# Substitutions in an antibody Fv against a DUF3223 protein

The lone histidine of this binding site sat on a helix, between a run of charged side chains and a small hydrophobic patch. The target was a DUF3223 domain-containing protein from Roseobacter sp., possibly a single domain of it. All structures and binding effects here were computed, with nothing measured.

Target: MARKIPVTVGGIEYESKKDAIEHFKKMLNRYDIGDRVSAGDQAELHELVKRHPEAEARIGTGVESFSVRDGDFGTQCFSITRLDGTTQNFSFRACI

Starting Fv: VH: QVQLQESGPGLVKPSETLSLTCTVSGYSITSGYDWNWIRQPFGKGLEWMGYINHRGSTNFNPSLKNRVTISRDTSKNQFSLKLSSVTAADTAVYYCARFDLFYESAYWGQGTTVTVSS VL: DIQMTQSPSSLSASVGDRVTITCRASQDIERLLNWYQQKPGKAPKLLIYYAIRLQSGVPSRFSGSGSGTDYTFTISSLQPEDIATYFCQQSPDPPLTFGGGTKLEIK

In silico complex, binder last:
């Protein structure tokens, strides 16, 4: 039986990468395009985005809030609104 | 390093307006975050008074019954508190603070004591 | 408004003891809770944020736990320099509110 490798995001442990992906996929799917993410979900996403390979570039001037915006090919995507008012999409899968 | 420093009179007469200024270094108050005033009466807990954010919008504790005004002078990188119609109950240590997103970091001034007395 | 009920209000313990302080929120705050240490004459210092995350430079003997409405702060082995008042603070909703504080003293 293959051993699962746990993933920890912001002090929350998932038994595997698959479990973490399912968690954030379900989170994303609770929203529609244009929605601002809830306060609790934003705190999770803030820790998640720090794991992104290009986290510094994605975060830019700093995170003000998270929302859901248009993604590639008609999908939904989490998006950062930066402190300077600019926005930046990011893949939650790239953070896991 | 971000540093905050409170300044203003330490003694205010009852019914007058308490006025304090926070001078910020190491970060521009227009670049981000919420810029807060918090007070602590002697031997008591902390009370949040309000903030002015990096865009100039304000939010005040409703328990202070509209006695609070927070404003800023962006050219001096300062933000200020006015508390009107003070009484002895307003005697406290007053702190200014910056709280980062989701309160992951907090930067506090050293605090200044204001006494309301005849 | 979210009320924070902190207990105990004071605590006396010996060096090496395990110390536990609790905060209860009047509603679910989704772990958006901080723990501060305040030494006499000083501003509060942030120790723990998001209920469980240790601030940089904070000794590992400090920890936090909890979710929903019930939160716990623990010092695993009390040191002399830990004499202070400890406060919780909720962060999701203005007005921001603090627990009433716990004065910690050495026996």
């Amino acid at each position: 039986m293959a051993r699962k490798i746990p993933v920890t995001v912001g002090g929350i442990e998932y038994e595997s990468k698959k479990d973490a992906i399912e968690h954030f996929k379900k989170m994303l799917n609770r929203y529609d395009i244009g929605d601002r993410v809830s306060a609790g979900d934003q705190a999770e996403l803030h820790e998640l985005v720090k794991r992104h390979p290009e986290a510094e570039a994605r975060i830019g001037t700093g995170v003000e809030s998270f929302s859901v915006r248009d993604g590639d090919f008609g999908t939904q995507c989490f998006s950062i609104t930066r402190l300077d008012g600019t926005t930046q999409n990011f893949s939650f899968r790239a953070c896991i | 390093q971000v540093q905050l420093q409170e300044s203003g009179p330490g003694l205010v007469k009852p019914s007058e307006t308490l006025s304090l200024t926070c001078t910020v270094s190491g970060y521009s108050i227009t670049s981000g975050y919420d810029w807060n005033w918090i007070r602590q009466p002697f031997g008591k807990g902390l009370e949040w008074m309000g903030y002015i954010n990096h865009r100039g919008s304000t939010n005040f504790n409703p328990s202070l019954k509209n006695r609070v005004t927070i404003s800023r002078d962006t050219s001096k990188n300062q933000f200020s508190l006015k508390l009107s119609s003070v009484t002895a109950a307003d005697t406290a240590v007053y702190y200014c603070a910056r709280f980062d997103l989701f309160y992951e970091s907090a930067y506090w001034g050293q605090g200044t004591t204001v006494t309301v007395s005849s | 408004d979210i009320q924070m009920t902190q207990s105990p209000s004071s605590l006396s313990a010996s060096v090496g003891d395990r110390v536990t302080i609790t905060c209860r929120a009047s509603q679910d705050i989704e772990r958006l809770l901080n723990w501060y240490q305040q030494k006499p004459g000083k501003a509060p210092k942030l120790l723990i944020y998001y209920a469980i995350r240790l601030q940089s430079g904070v000794p590992s003997r400090f920890s936090g736990s909890g979710s929903g409405t019930d939160y716990t702060f623990t010092i695993s082995s009390l040191q002399p320099e830990d004499i202070a008042t400890y406060f919780c603070q909720q962060s999701p909703d203005p007005p921001l509110t603090f627990g009433g504080g716990t004065k910690l003293e050495i026996k």

Numbering is sequential along each chain, not by an antibody scheme. The starting Fv served as the current lead until a variant replaced it.

## Trial 1: light-chain R53Y

Light-chain R53, in CDR-L2, formed a salt bridge with target E47 and a hydrogen bond to the backbone of target G10. With tyrosine there, the Fv was expected to be a weaker binder. No reliable pose emerged, so blaming the lost positive charge is an inference.

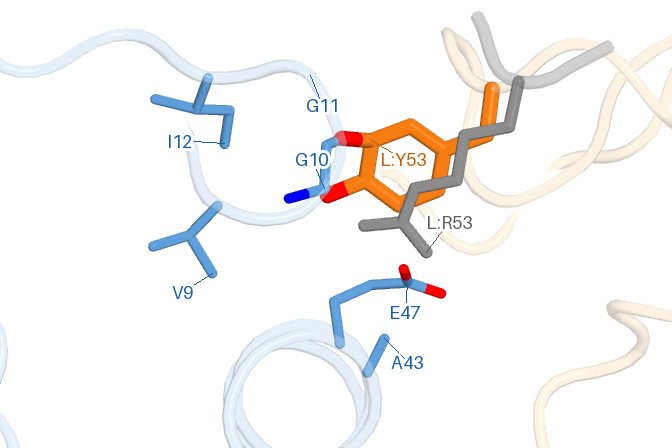
Light-chain R53Y near target G10, G11 and E47, with the old side chain gray, the new one orange and target residues blue. In every panel, a dashed line is a polar contact in that particular model; the text counts only contacts that most of the models share.

## Trial 2: heavy-chain F102Y

Heavy-chain F102, in CDR-H3, rested against target Q42, H46 and F66. Adding a hydroxyl was computed to be unfavorable. The variant could not be placed with confidence, but a polar tip may have suited this partly hydrophobic patch poorly.

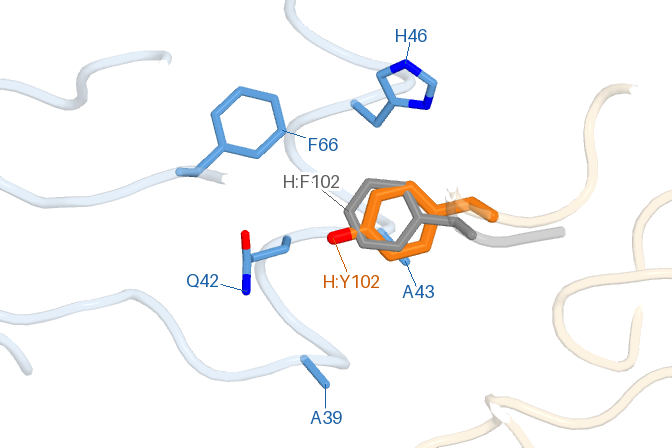
Heavy-chain F102Y with target Q42, H46 and F66.

## Trial 3: heavy-chain Y103F

Heavy-chain Y103, next along the loop, had no persistent target contact. Removing its hydroxyl was computed to be favorable, and this variant became the current lead. Phenylalanine made no lasting contact either, and its neighbors lost some packing, so the contacts did not explain the gain.

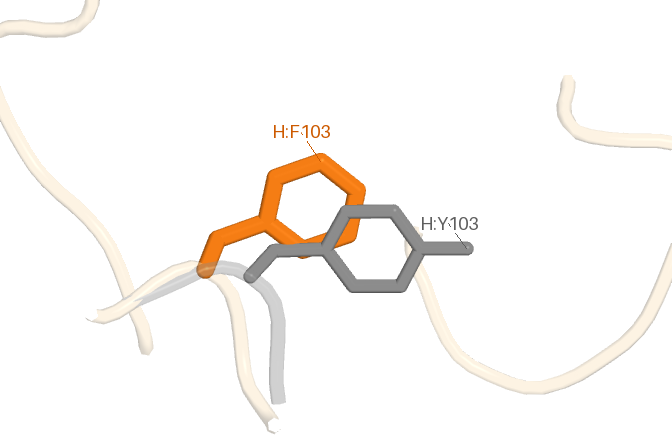
Heavy-chain Y103F, with no target residue close enough to draw.

## Trial 4: light-chain Y49H and P92L

In the light chain, framework Y49 grazed target E47, while P92 in CDR-L3 had no stable partner. The double variant was expected to be a much stronger binder, and both substitutions were carried forward.

The histidine made no steady contact, and the leucine brushed target A39 and G40. Elsewhere, heavy-chain H54 gained a hydrogen bond to target E64 and heavy-chain F102 reached target V63, while heavy-chain L101 and light-chain R53 lost contacts. The interface may have settled differently, but neither substitution could be credited alone.

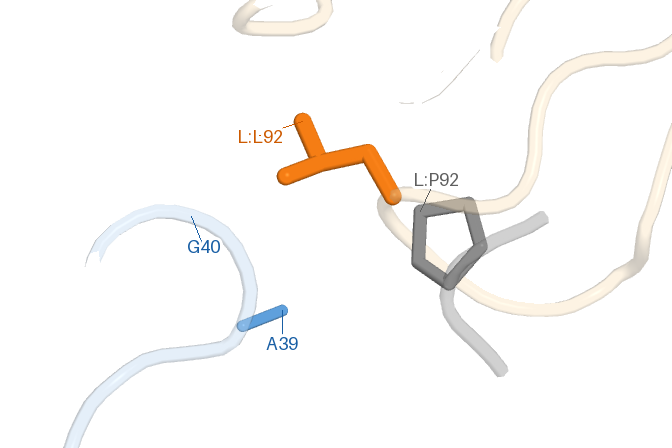
Light-chain P92L with target A39 and G40.

## Trial 5: heavy-chain L101P

Heavy-chain L101, in CDR-H3, only skimmed target Q42, V63, E64 and S65. Proline was computed to be unfavorable. It still grazed target V63 and E64, but heavy-chain H54 lost its hydrogen bond and packing with the latter. Proline's restricted backbone may have distorted the loop.

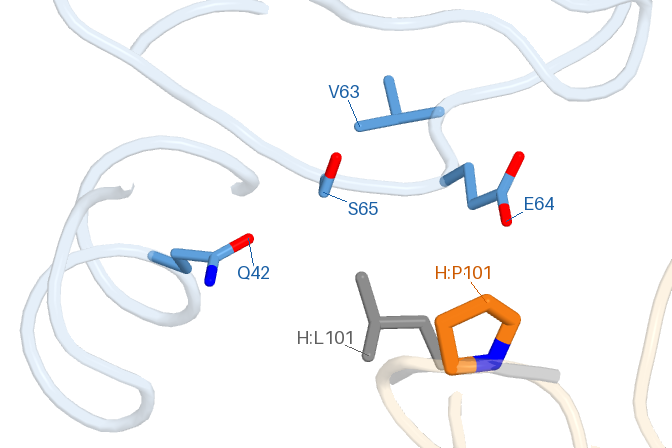
Heavy-chain L101P with target Q42, V63, E64 and S65.

## Trial 6: light-chain Y50L

Light-chain Y50, in CDR-L2, lay across target G10, A43 and E47. The leucine variant was expected to be a much weaker binder. Of those contacts it kept only target A43, suggesting that a branched side chain could not cover the surface spanned by a flat ring.

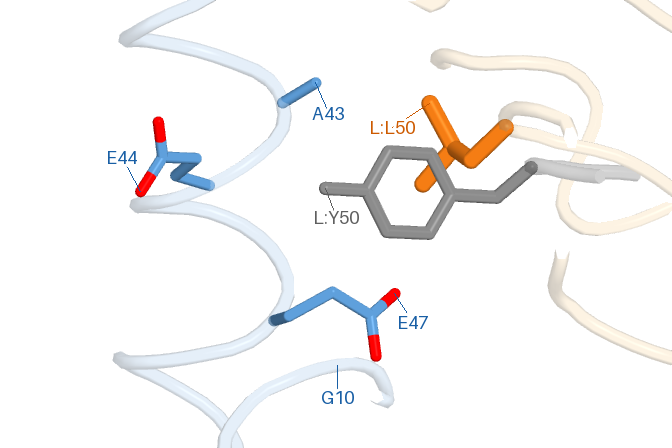
Light-chain Y50L with target G10, A43 and E47.

## Trial 7: light-chain R53E

Light-chain R53 still paired with target E47. Reversing its charge was computed to be strongly unfavorable. The glutamate sat close to that same carboxylate, probably turning attraction into repulsion. Together with the tyrosine result, this argued for a positive charge here.

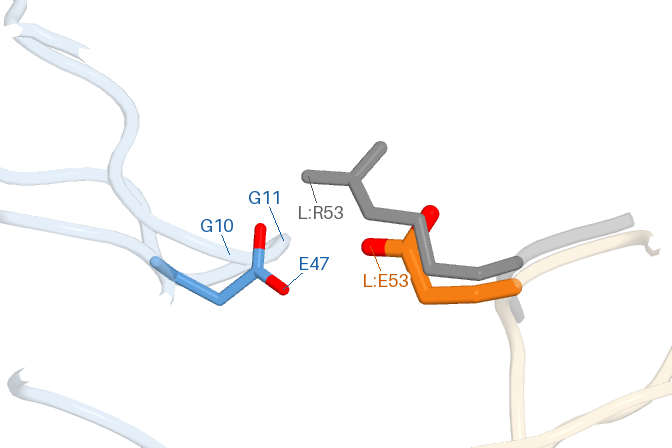
Light-chain R53E with target G10, G11 and E47.

## Trial 8: heavy-chain R55H

Heavy-chain R55, in CDR-H2, formed a salt bridge with target E64. Histidine left predicted binding about unchanged and was not adopted. It hydrogen-bonded to and packed against the same glutamate, which apparently made up for the lost ion pair.

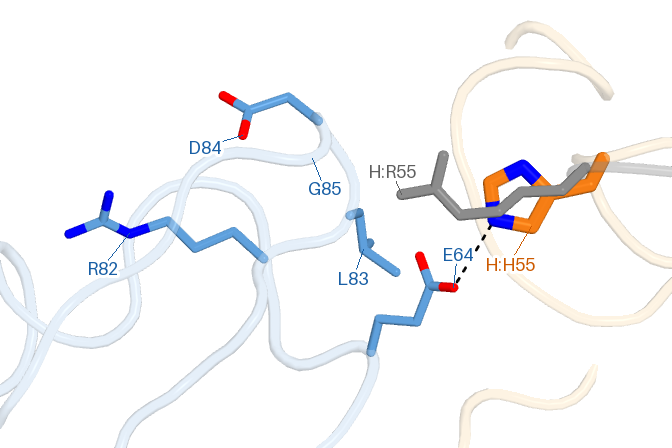
Heavy-chain R55H with target E64 and L83.

## Trial 9: heavy-chain Y27W and light-chain L32I

Heavy-chain Y27, in CDR-H1, lightly touched target L83, and light-chain L32, in CDR-L1, leaned on target A39. Together the substitutions were computed to be unfavorable. Isoleucine kept its contact, tryptophan found no steady partner, and light-chain Y50 slipped off target G10 and E47. That slip may have mattered, though either substitution could have caused it.

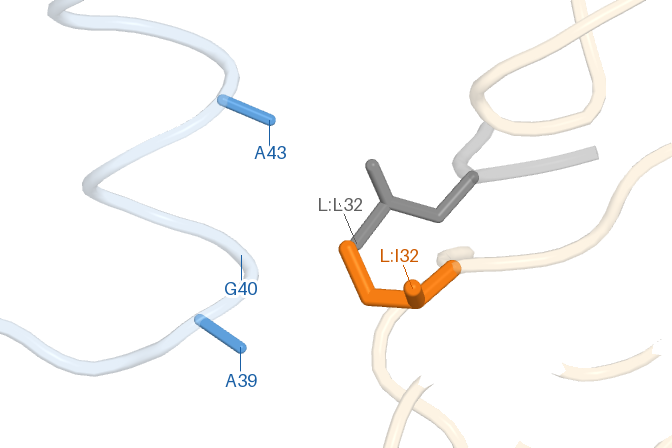
Light-chain L32I with target A39, G40 and A43.

## Trial 10: heavy-chain Y33M and light-chain E30S

Heavy-chain Y33, in CDR-H1, packed against target L83. Light-chain E30, in CDR-L1, met target G40 and lay near the acidic target D41. The pair was computed to be roughly neutral, and the current lead stayed. Methionine made no lasting contact, while serine just brushed target G40. Relief of repulsion might have offset lost packing, or both changes might have mattered little.

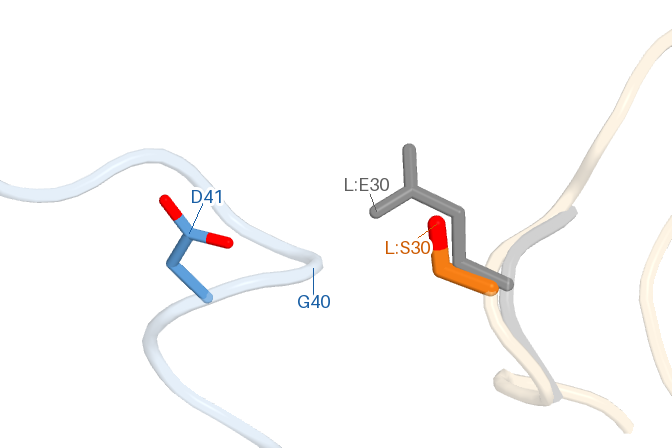
Light-chain E30S with target G40 and D41.

## Trial 11: heavy-chain F102Y

In the current lead, heavy-chain F102 now nestled among target Q42, A43, H46, V63 and F66. The tyrosine variant was again expected to be a weaker binder. It gained a hydrogen bond to target Q42 but lost target V63 and F66, so the polar contact seemingly did not repay the hydrophobic ones.

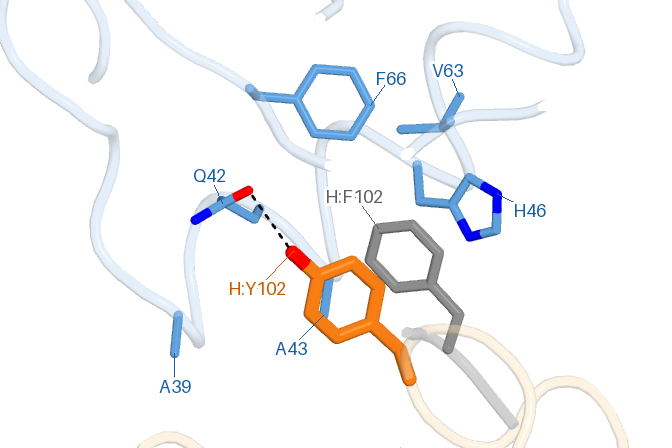
Heavy-chain F102Y with target Q42, H46, V63 and F66.

## Trial 12: heavy-chain F102L

The ring of heavy-chain F102 reached from the target helix around H46 to target V63 and F66. Leucine was computed to be highly unfavorable. It held only target Q42 and A43, implying that hydrophobicity without the ring's size and shape was not enough.

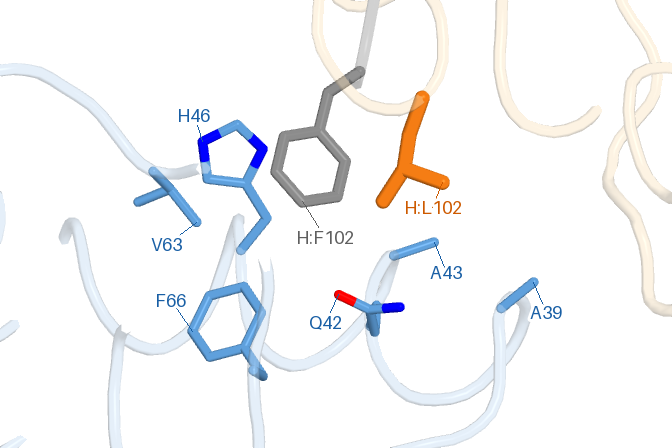
Heavy-chain F102L with target Q42, A43, H46 and F66.

## Trial 13: heavy-chain R55G

Glycine replaced heavy-chain R55, the salt-bridge partner of target E64. This Fv was expected to be a weaker binder. Glycine had no persistent target contact. Since histidine had been tolerated, the position probably needed a side chain able to engage the glutamate, though added loop flexibility could also have contributed.

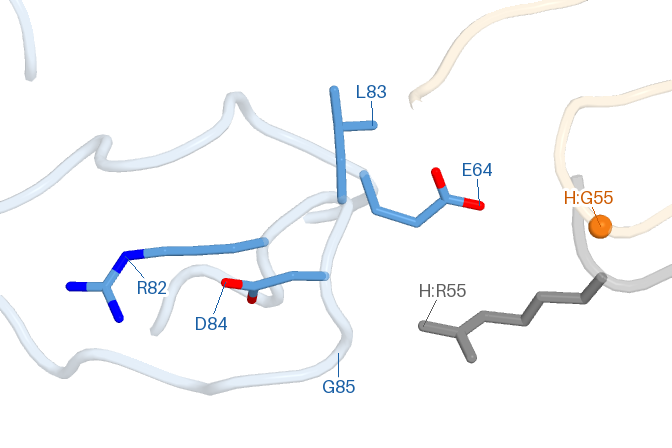
Heavy-chain R55G with target E64 and L83.

## Trial 14: heavy-chain L101Y

Heavy-chain L101 made only glancing contacts around target V63 and E64. Tyrosine made little computed difference and was not kept. It packed against target E64 and L83, but heavy-chain H54 lost its hydrogen bond and light-chain Y50 left target G10. The gains and losses may have cancelled.

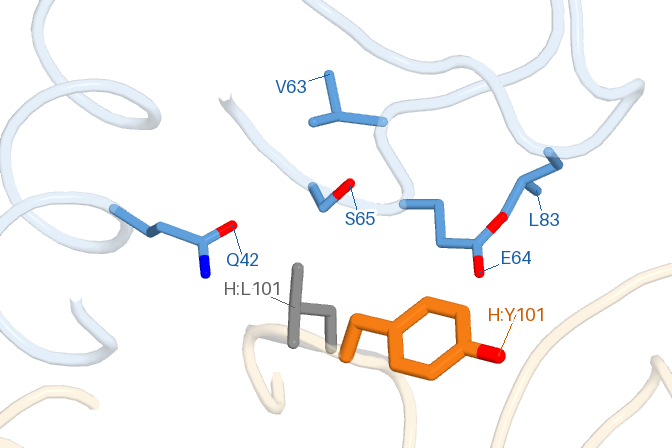
Heavy-chain L101Y with target V63, E64 and L83.

## Trial 15: heavy-chain F102L and light-chain Y50K

Heavy-chain F102 covered the patch around target H46 and F66, and light-chain Y50 covered target G10, A43 and E47. Replacing both rings was computed to be very unfavorable. There was no trustworthy pose to inspect. The leucine alone had already carried a large predicted cost, so the lysine's share remained unknown.

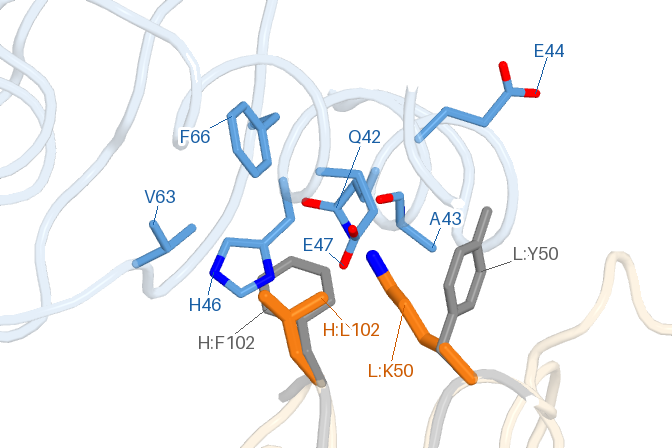
Heavy-chain F102L and light-chain Y50K laid onto the earlier design's pose, with target A43, H46, E47 and F66.

## Trial 16: light-chain E30R

Light-chain E30 rested on target G40, with its negative charge near target D41. With arginine, the Fv was expected to be a stronger binder, and it became the current lead. Arginine kept the packing and formed salt bridges with target D41 and E44, likely replacing repulsion with attraction. Light-chain L92 also took over target A39 from light-chain L32, while light-chain R53 came near the like charge of target K50.

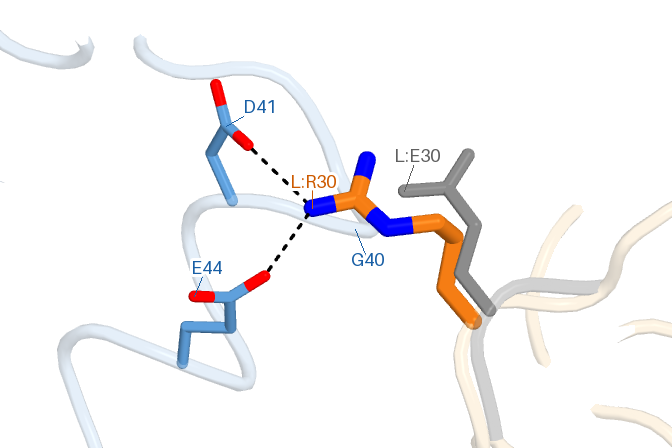
Light-chain E30R with target G40, D41 and E44.

## The final design

The best design combined heavy-chain Y103F with light-chain E30R, Y49H and P92L. It was expected to be a much stronger binder than the starting Fv, and its interface was predicted with confidence.

Final Fv: VH: QVQLQESGPGLVKPSETLSLTCTVSGYSITSGYDWNWIRQPFGKGLEWMGYINHRGSTNFNPSLKNRVTISRDTSKNQFSLKLSSVTAADTAVYYCARFDLFFESAYWGQGTTVTVSS VL: DIQMTQSPSSLSASVGDRVTITCRASQDIRRLLNWYQQKPGKAPKLLIHYAIRLQSGVPSRFSGSGSGTDYTFTISSLQPEDIATYFCQQSLDPPLTFGGGTKLEIK

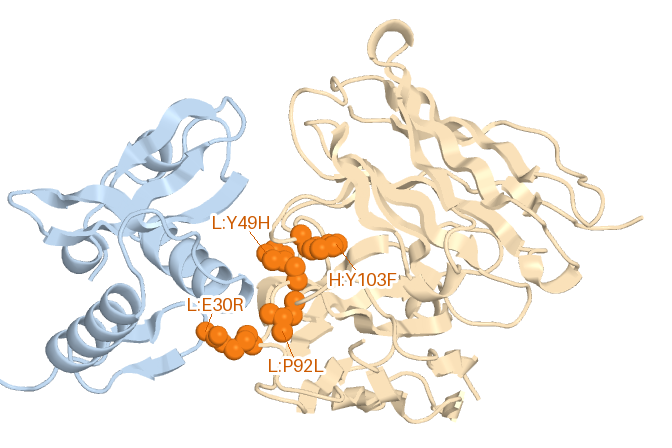
The whole final complex, with the target pale blue, the binder pale orange and side chains that differ from the start as orange spheres.

## What this target wanted from a binder

The predictions favored two aromatic anchors: phenylalanine at heavy-chain 102, spanning target H46, V63 and F66, and tyrosine at light-chain 50, over target G10, A43 and E47. Around them, they favored partners for the target's acidic residues. That meant arginine at light-chain 30 for target D41 and E44, arginine at light-chain 53 for target E47, and arginine or histidine at heavy-chain 55 for target E64, alongside heavy-chain H54. Heavy-chain E104 paired with target K50 but was never varied.

Heavy-chain F103 and the light-chain H49 and L92 pair were also favored, despite little direct contact. The changes to avoid, by these predictions, were leucine at either anchor, a hydroxyl on heavy-chain F102, proline at heavy-chain 101, glycine at heavy-chain 55, and loss or especially reversal of the positive charge facing target E47.